# Nanobody mutations against acyl carrier protein from Eisenbacteria bacterium

Target sequence: MDDVLTQQVFSALAKVKPGVGEGLTAERTLESLGLDSLDTITLLFELEDQVGVSIPDEEARSARTVGDVIECIRRLKRVVAAGP

Starting nanobody, numbered sequentially along the chain: QVQLQESGGGLVQPGGSLRLSCAASGSIFRINRMGWYRQAPGKQREQVATIRDSGITLYADSVKGRFTISRDNAKNTVYLQMNSLKPEDTAVYYCNAFAEIEPGVTEQSWGQGTQVTVSS

Folding the sequences together gives this model.
């Protein structure tokens, strides 16, 4: 699936950890990408910048795979689009 | 819905200091993240410093040790203390915020920018 959100998440990951762009799939675990604590914080800020929504710290801590990140953001964007 | 107003920009000599302020107003449940970005003529806008409501900060490498971000949650205001300024810091500085207008419903907002010029 090559939707805009997936591309944004892949782009943010590649920016934070150059070289991981090869073989990125939703099934990859964040651990397997070699992200340390600083990388993870940087990724969080980068994702928020790219998609325009804030990601609560609890949601960020619960994500295990790239797909978890994508679905978390998709859910957050649906809430914003639905409005109050 | 959320308005950001920057202040504190100006002209300063190399080695000098400035303190930027940005106050948020409007329909705000809470502000999750505030920060500063800058854009020099002919360059892309870049992140300078950001701070979350948790207190977690991120700084651009070029400003580490010289700039300090802080926030006053009671006033919905973020500050950027800029010390040891260099000509390379010359840019329009923009305030940025991610605010909740309702629990879980966030919006990103930008200020109009404030000019910082570091020149001898």

All structures and changes in binding described here were computational predictions, and none was checked by experiment.

## Round 1: N to Q at position 32, R to L at position 52

This pair was predicted to weaken binding greatly relative to the starting design, the first baseline. R52 in the binder's CDR2 had formed salt bridges with the target's E48 and D57, hydrogen-bonded to the I55 backbone and packed against L44 and F45. N32 in CDR1 had hydrogen-bonded to target S54. The variant could not be placed reliably, but leucine's lack of charge and side-chain hydrogen bonds offered a likely explanation.

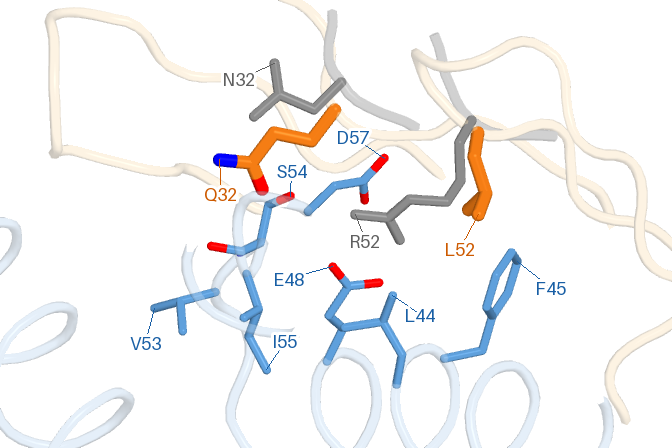
R to L at 52 and N to Q at 32, overlaid on the earlier pose near target E48, S54 and D57, with old side chains gray, new ones orange and target residues blue. Dashes in these pictures mark polar contacts in a single prediction; a bond that most other predictions lack is treated as absent in the text.

## Round 2: T to G at position 50, R to F at position 52

Predicted affinity decreased sharply, and no dependable pose emerged. The binder's T50 and R52 had both rested against F45 on a target helix. Glycine removed one supporting side chain, while phenylalanine, although suited to hydrophobic packing, could not replace arginine's salt bridges. Either loss may have contributed.

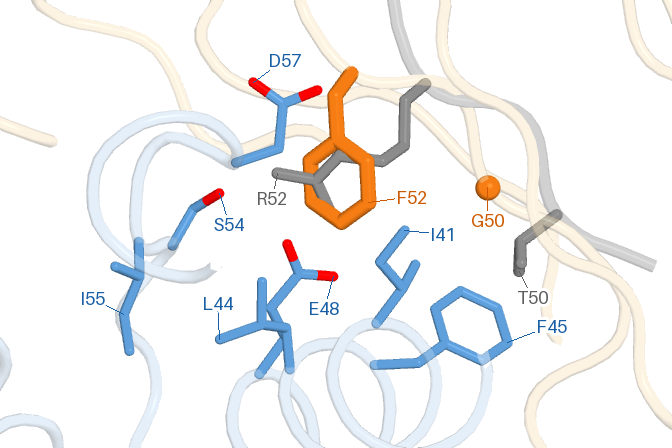
R to F at 52 and T to G at 50, with target F45, E48 and D57.

## Round 3: R to Y at position 52, L to V at position 58

The variant underperformed badly in silico, with its placement uncertain. Tyrosine can donate a hydrogen bond but has no positive charge to offer the target's acids. The binder's L58, also in CDR2, had packed against target F45, which the shorter valine might have struggled to reach.

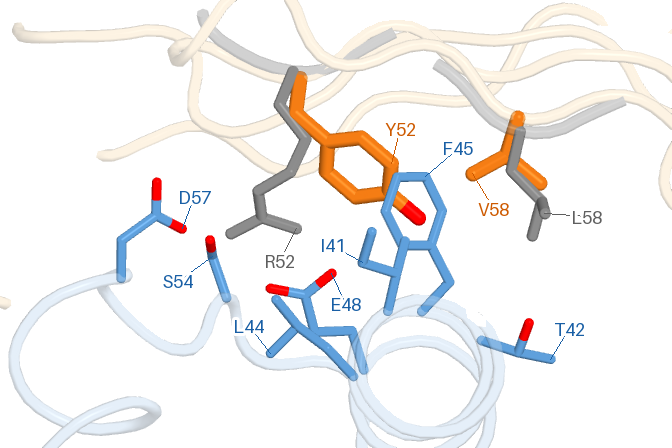
R to Y at 52 and L to V at 58, overlaid on the earlier pose near target F45, E48 and D57.

## Round 4: I to F at position 56, F to V at position 98

These mutations were predicted to impair binding severely. The binder's I56 had packed against target I41, and F98 in CDR3 had covered the target's E48 and loop residues G52, V53 and S54. Valine probably covered too little of that surface, or the ring at 56 crowded its site. No reliable pose was available to distinguish these possibilities.

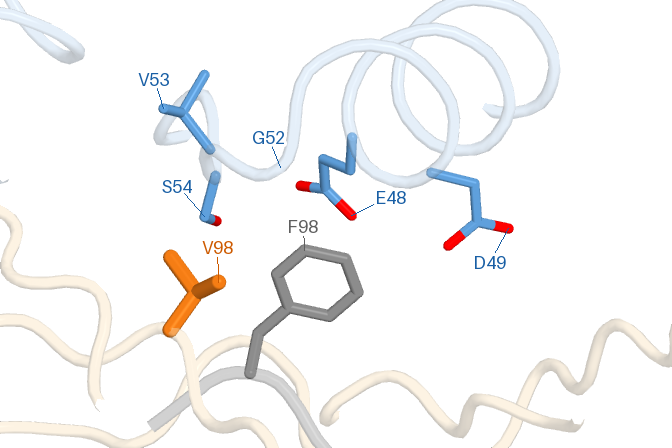
F to V at 98, with target E48, G52, V53 and S54.

## Round 5: R to I at position 52, G to T at position 104

Predicted affinity fell far below the baseline, and the binding geometry was unresolved. G104 in CDR3 had only grazed target V79, so the lost salt bridges of the binder's R52 were the more obvious suspect. However, threonine could also have restricted a backbone shape that glycine allowed.

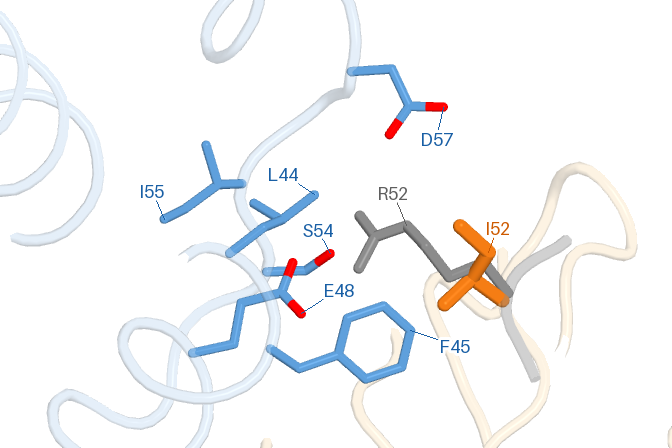
R to I at 52, overlaid on the earlier pose near target E48, I55 and D57.

## Round 6: R to F at position 33, F to Y at position 98

Binding was predicted to weaken markedly, with no trustworthy pose. R33 in CDR1 had formed salt bridges with the target's E48 and D49, packed against F45 and E48, and hydrogen-bonded to the F45 backbone. Phenylalanine could at best preserve the packing. The cost of the added hydroxyl at binder position 98 could not be separated from that loss.

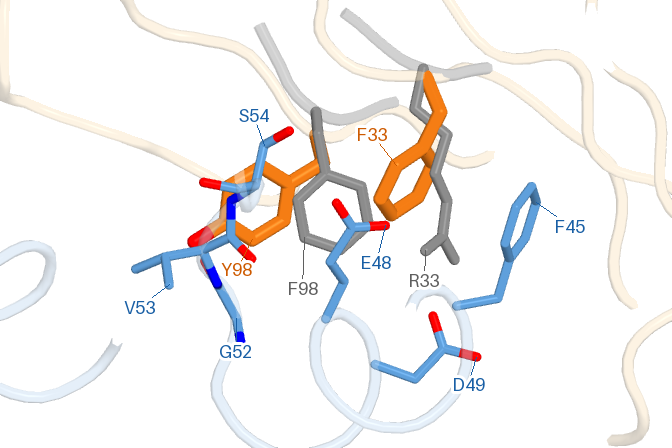
R to F at 33 and F to Y at 98, overlaid on the earlier pose near target E48, D49 and S54.

## Round 7: E to M at position 102, G to S at position 104

Predicted affinity was essentially unchanged, so the starting design remained the baseline. The binder's E102 had brushed target P84, whereas methionine made no lasting contact. Serine at 104 grazed target V79 just as glycine had. These CDR3 side chains apparently contributed little in this pose.

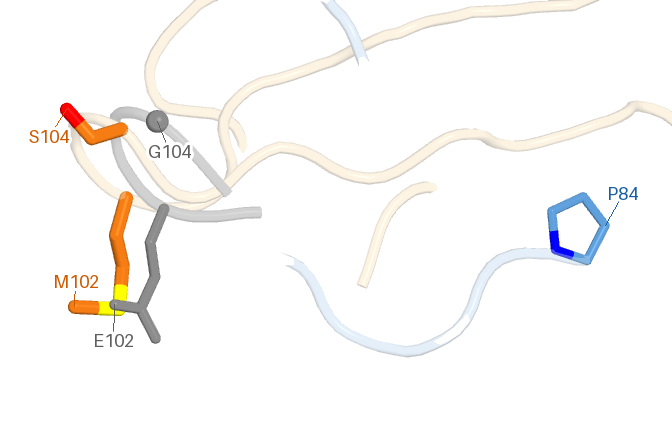
G to S at 104 and E to M at 102, with target P84.

## Round 8: T to L at position 50, E to P at position 107

This pair was predicted to improve binding and became the baseline. Leucine packed against target F45, as threonine had, and the binder's Q47 gained a hydrogen bond to target D49. Neither residue at 107 made steady contact. Leucine may have suited the aromatic ring, while proline may have stiffened CDR3 or helped by removing negative charge against an acidic target.

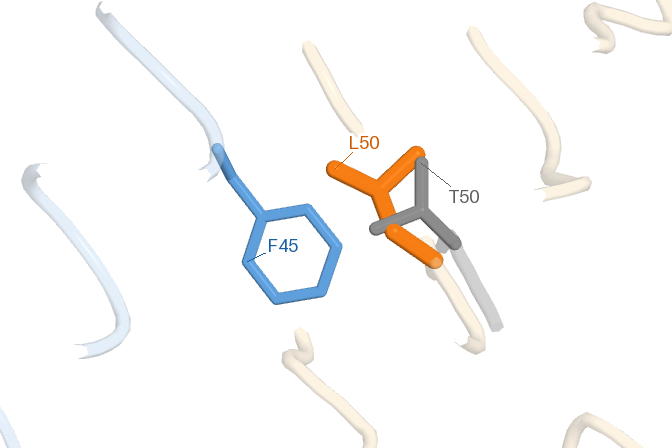
T to L at 50, with target F45.

## Round 9: R to W at position 33, R to N at position 52

The variant fell far short of the new baseline in silico and had no credible pose. The two binder arginines had together engaged the target's E48, D49 and D57. Tryptophan and asparagine can donate hydrogen bonds, but being neutral, they probably left this acidic patch poorly compensated.

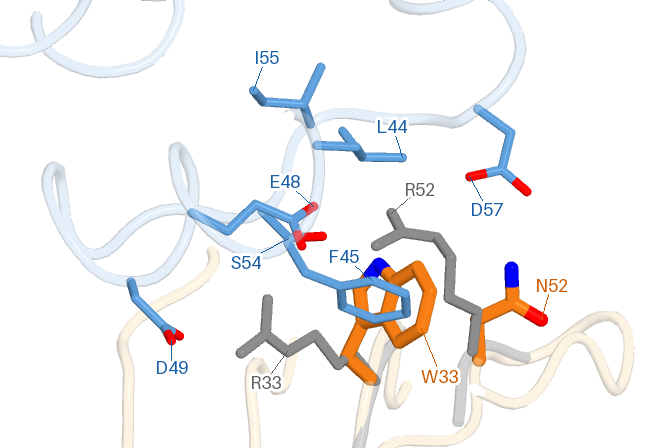
R to W at 33 and R to N at 52, overlaid on the earlier pose near target E48, D49 and D57.

## Round 10: I to L at position 56, L to G at position 58

Predicted affinity decreased. Leucine at 56 preserved the packing against target I41, but glycine at 58 kept only a faint contact with target F45. The binder's T106 also lost its hydrogen bond to the backbone of target S54. Reduced coverage of F45 was a plausible cause.

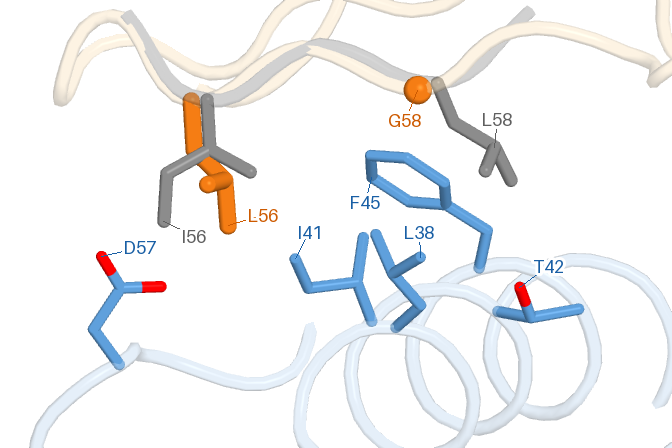
I to L at 56 and L to G at 58, with target I41 and F45.

## Round 11: L to T at position 50, L to N at position 58

These mutations were predicted to weaken binding. Both new side chains still packed against target F45, and the binder's Q108 gained packing against target G52, so the contacts alone did not explain the decline. Two polar residues may have been poorer neighbors for the aromatic ring than two leucines.

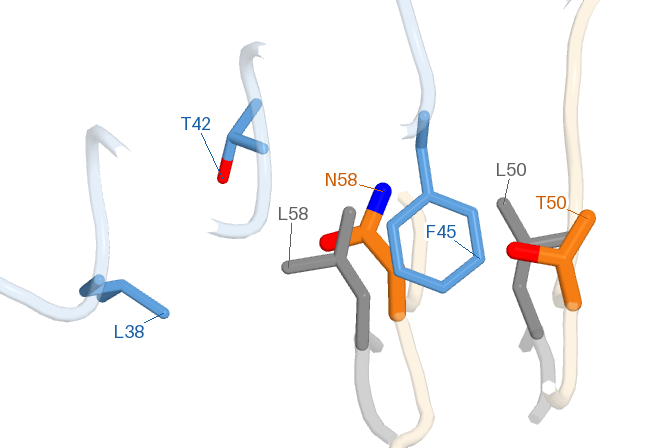
L to N at 58 and L to T at 50, with target L38, T42 and F45.

## Round 12: N to Y at position 32, L to E at position 50

A large drop in affinity was predicted, and the variant found no convincing placement. The binder's N32 had packed against target S54, where tyrosine may have been too bulky. Glutamate replaced a hydrophobic partner of target F45 and probably brought negative charge close to the target's acids.

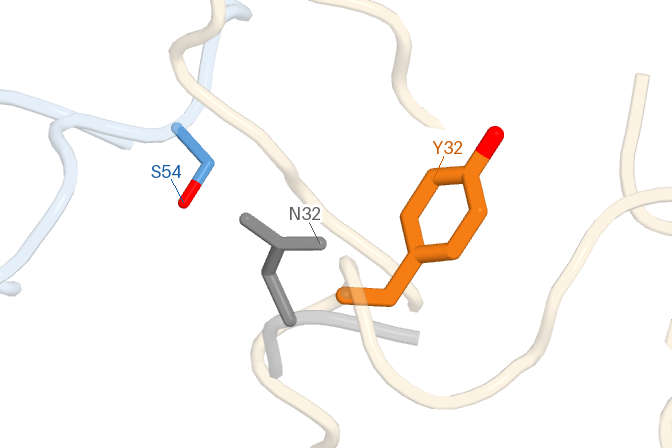
N to Y at 32, overlaid on the earlier pose near target S54.

## Round 13: R to Y at position 52, Q to Y at position 108

This pair underperformed heavily in silico, leaving the pose undetermined. The binder's Q108 had made only glancing contact with the target's D49 and G52. Tyrosine at 52 had now accompanied a large decline with two different partner mutations, pointing toward the missing arginine as the shared problem.

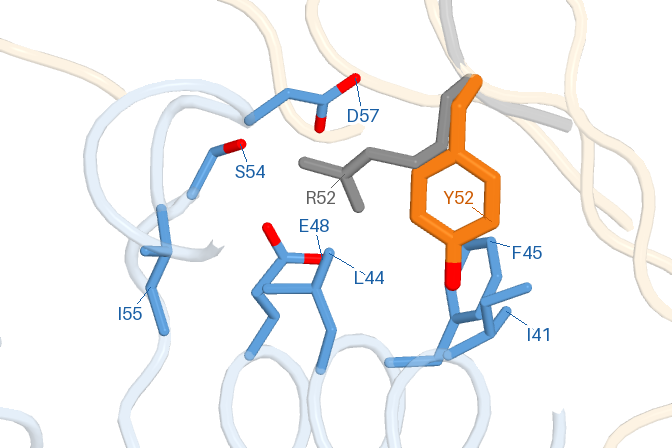
R to Y at 52, overlaid on the earlier pose near target F45, E48 and D57.

## Round 14: R to K at position 33, R to G at position 52

Binding was predicted to be strongly impaired, again without a reliable pose. Lysine retained the charge at binder position 33 but lacked arginine's flat group of multiple hydrogen-bond donors. Because glycine also removed the whole side chain at 52, the round could not show whether lysine alone was acceptable.

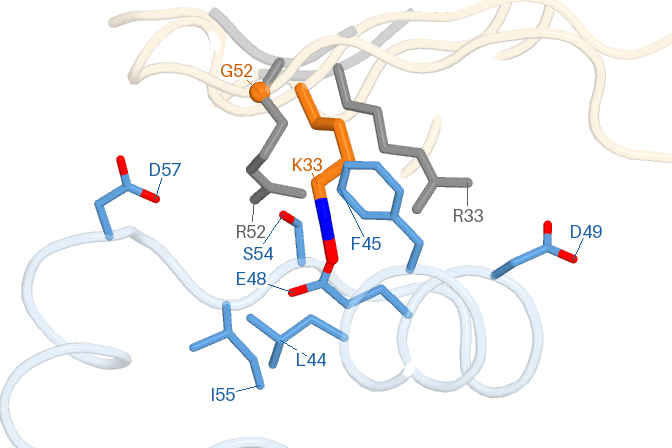
R to K at 33 and R to G at 52, with target E48, D49 and D57.

## Round 15: R to N at position 33, L to V at position 50

Predicted affinity decreased, though less steeply than in the previous round, and the pose was uncertain. Short, neutral asparagine could not reproduce the salt bridges from the binder's R33 to target E48 and D49. Valine also offered target F45 less surface than leucine had.

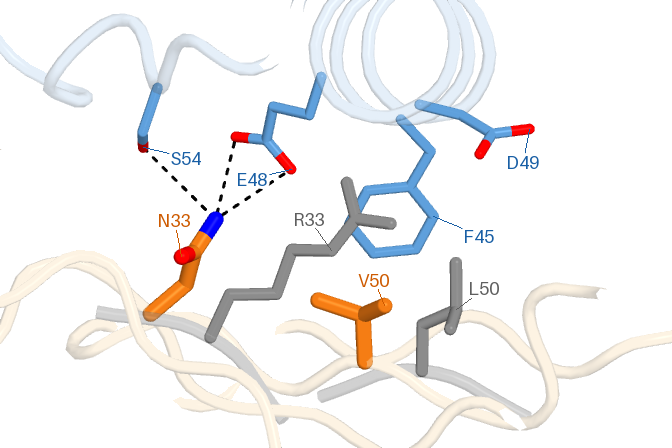
R to N at 33 and L to V at 50, with target F45, E48 and D49.

## Round 16: S to D at position 54, Q to G at position 108

These mutations were predicted to weaken binding drastically. The binder's own S54, in CDR2, had hydrogen-bonded to target D57. Aspartate would have replaced that donor with a like charge, making repulsion a reasonable inference, although no firm pose supported it. Glycine at 108 removed only marginal contacts but may have loosened CDR3.

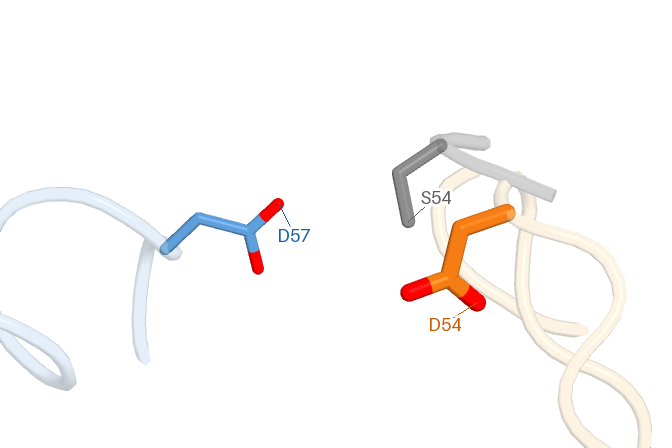
S to D at binder position 54, with target D57.

## Round 17: L to R at position 50, T to Y at position 57

The variant outperformed the baseline in silico and replaced it. Arginine kept the packing against target F45 and added a salt bridge to D49, suiting a site where aromatic and acidic residues meet. Tyrosine lightly touched F45, whereas threonine had made no steady contact.

Elsewhere, the binder's Q108 gained packing against target G52, and its Q47 lost the hydrogen bond to target D49. A close approach between binder D53 and target D57 also disappeared, possibly easing repulsion. Neither mutation could be credited alone.

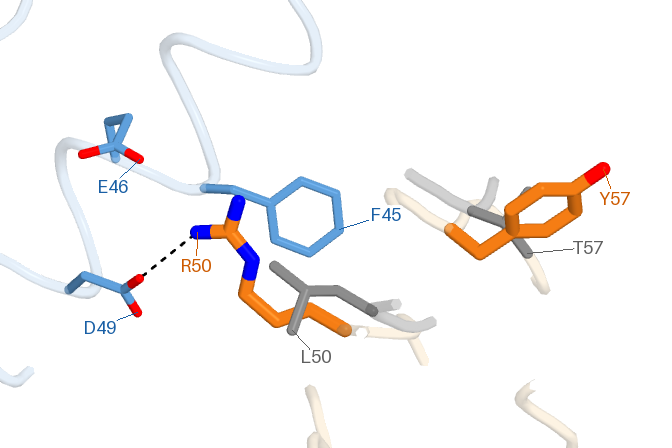
L to R at 50 and T to Y at 57, with target F45, E46 and D49.

## Round 18: N to A at position 32, R to T at position 50

This pair was predicted to strengthen binding and was carried forward. Threonine still packed against target F45 but gave up the D49 salt bridge, and alanine only skimmed target S54.

The gains appeared in CDR3, where the A99 backbone hydrogen-bonded to target S54 and I101 packed against target V53 and V79. Meanwhile, the binder's V105, T106 and Q108 lost packing against target V80, S54 and G52, respectively. The smaller residue at 32 may have let the loop settle differently, outweighing the lost salt bridge.

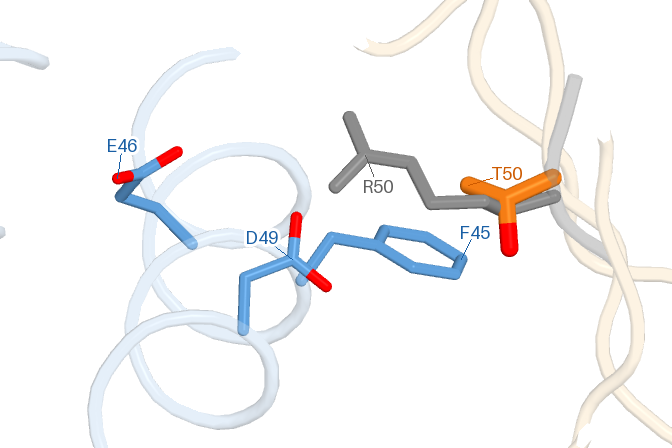
R to T at 50, with target F45, E46 and D49.

## Round 19: A to N at position 32, P to Q at position 103

Predicted affinity decreased, and the pose shifted. Asparagine regained its hydrogen bond and packing with target S54, but the binder's A99 lost its bond to that residue, suggesting competition for the site. P103 in CDR3 had packed against target V79 and G83, whereas glutamine only grazed V79 and A81.

The binder's Y37 and L58 lost packing against target D49 and T42, and its D53 again approached target D57. A new salt bridge from binder R30 to target E58 and packing of I101 against target A81 apparently did not compensate.

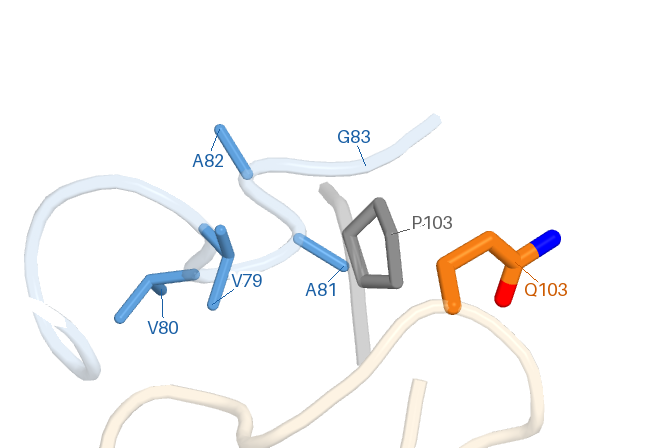
P to Q at 103, with target V79, A81 and G83.

## The final design

The round 18 design was the best overall, with predicted binding far better than the start and a moderately confident interface. It retained N to A at position 32, T to Y at position 57 and E to P at position 107, while position 50 had returned to threonine.

Final sequence: QVQLQESGGGLVQPGGSLRLSCAASGSIFRIARMGWYRQAPGKQREQVATIRDSGIYLYADSVKGRFTISRDNAKNTVYLQMNSLKPEDTAVYYCNAFAEIEPGVTPQSWGQGTQVTVSS

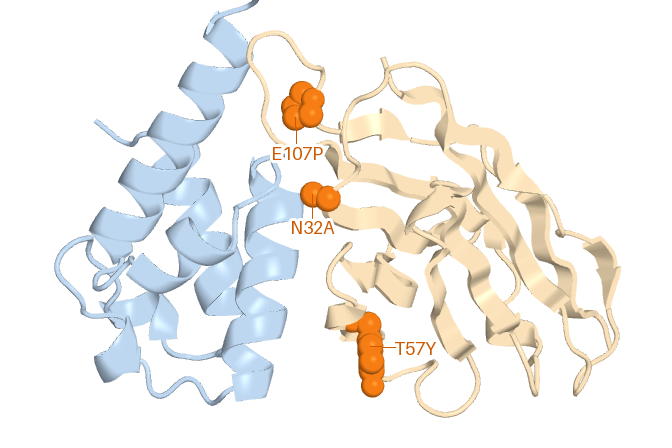
The final complex, with the target pale blue, the binder pale orange and side chains differing from the start as orange spheres.

## What the predictions favor against this target

The predictions favored arginines at binder positions 33 and 52, facing the target's E48, D49 and D57, with framework Y37 also hydrogen-bonding to D49. Every variant lacking either arginine underperformed, although each carried two mutations.

Around the target's F45 and I41, they favored hydrophobic side chains such as the binder's L58 and I56. Position 50 was more permissive, with threonine, leucine and arginine each packing against F45 in a baseline.

In CDR3, the favored arrangement placed F98 over target G52 to S54 and gathered I101, P103 and P107 around target V53, V79 and V80. The backbones of binder A99 and G104 hydrogen-bonded to target S54 and V80, and a small residue at 32 may have left room for this arrangement.

The predictions argued against removing either arginine, shrinking the side chains at 58 or 98, adding bulk at 32, replacing P103, or putting acids at binder positions 50 and 54 near the target's own negative charges.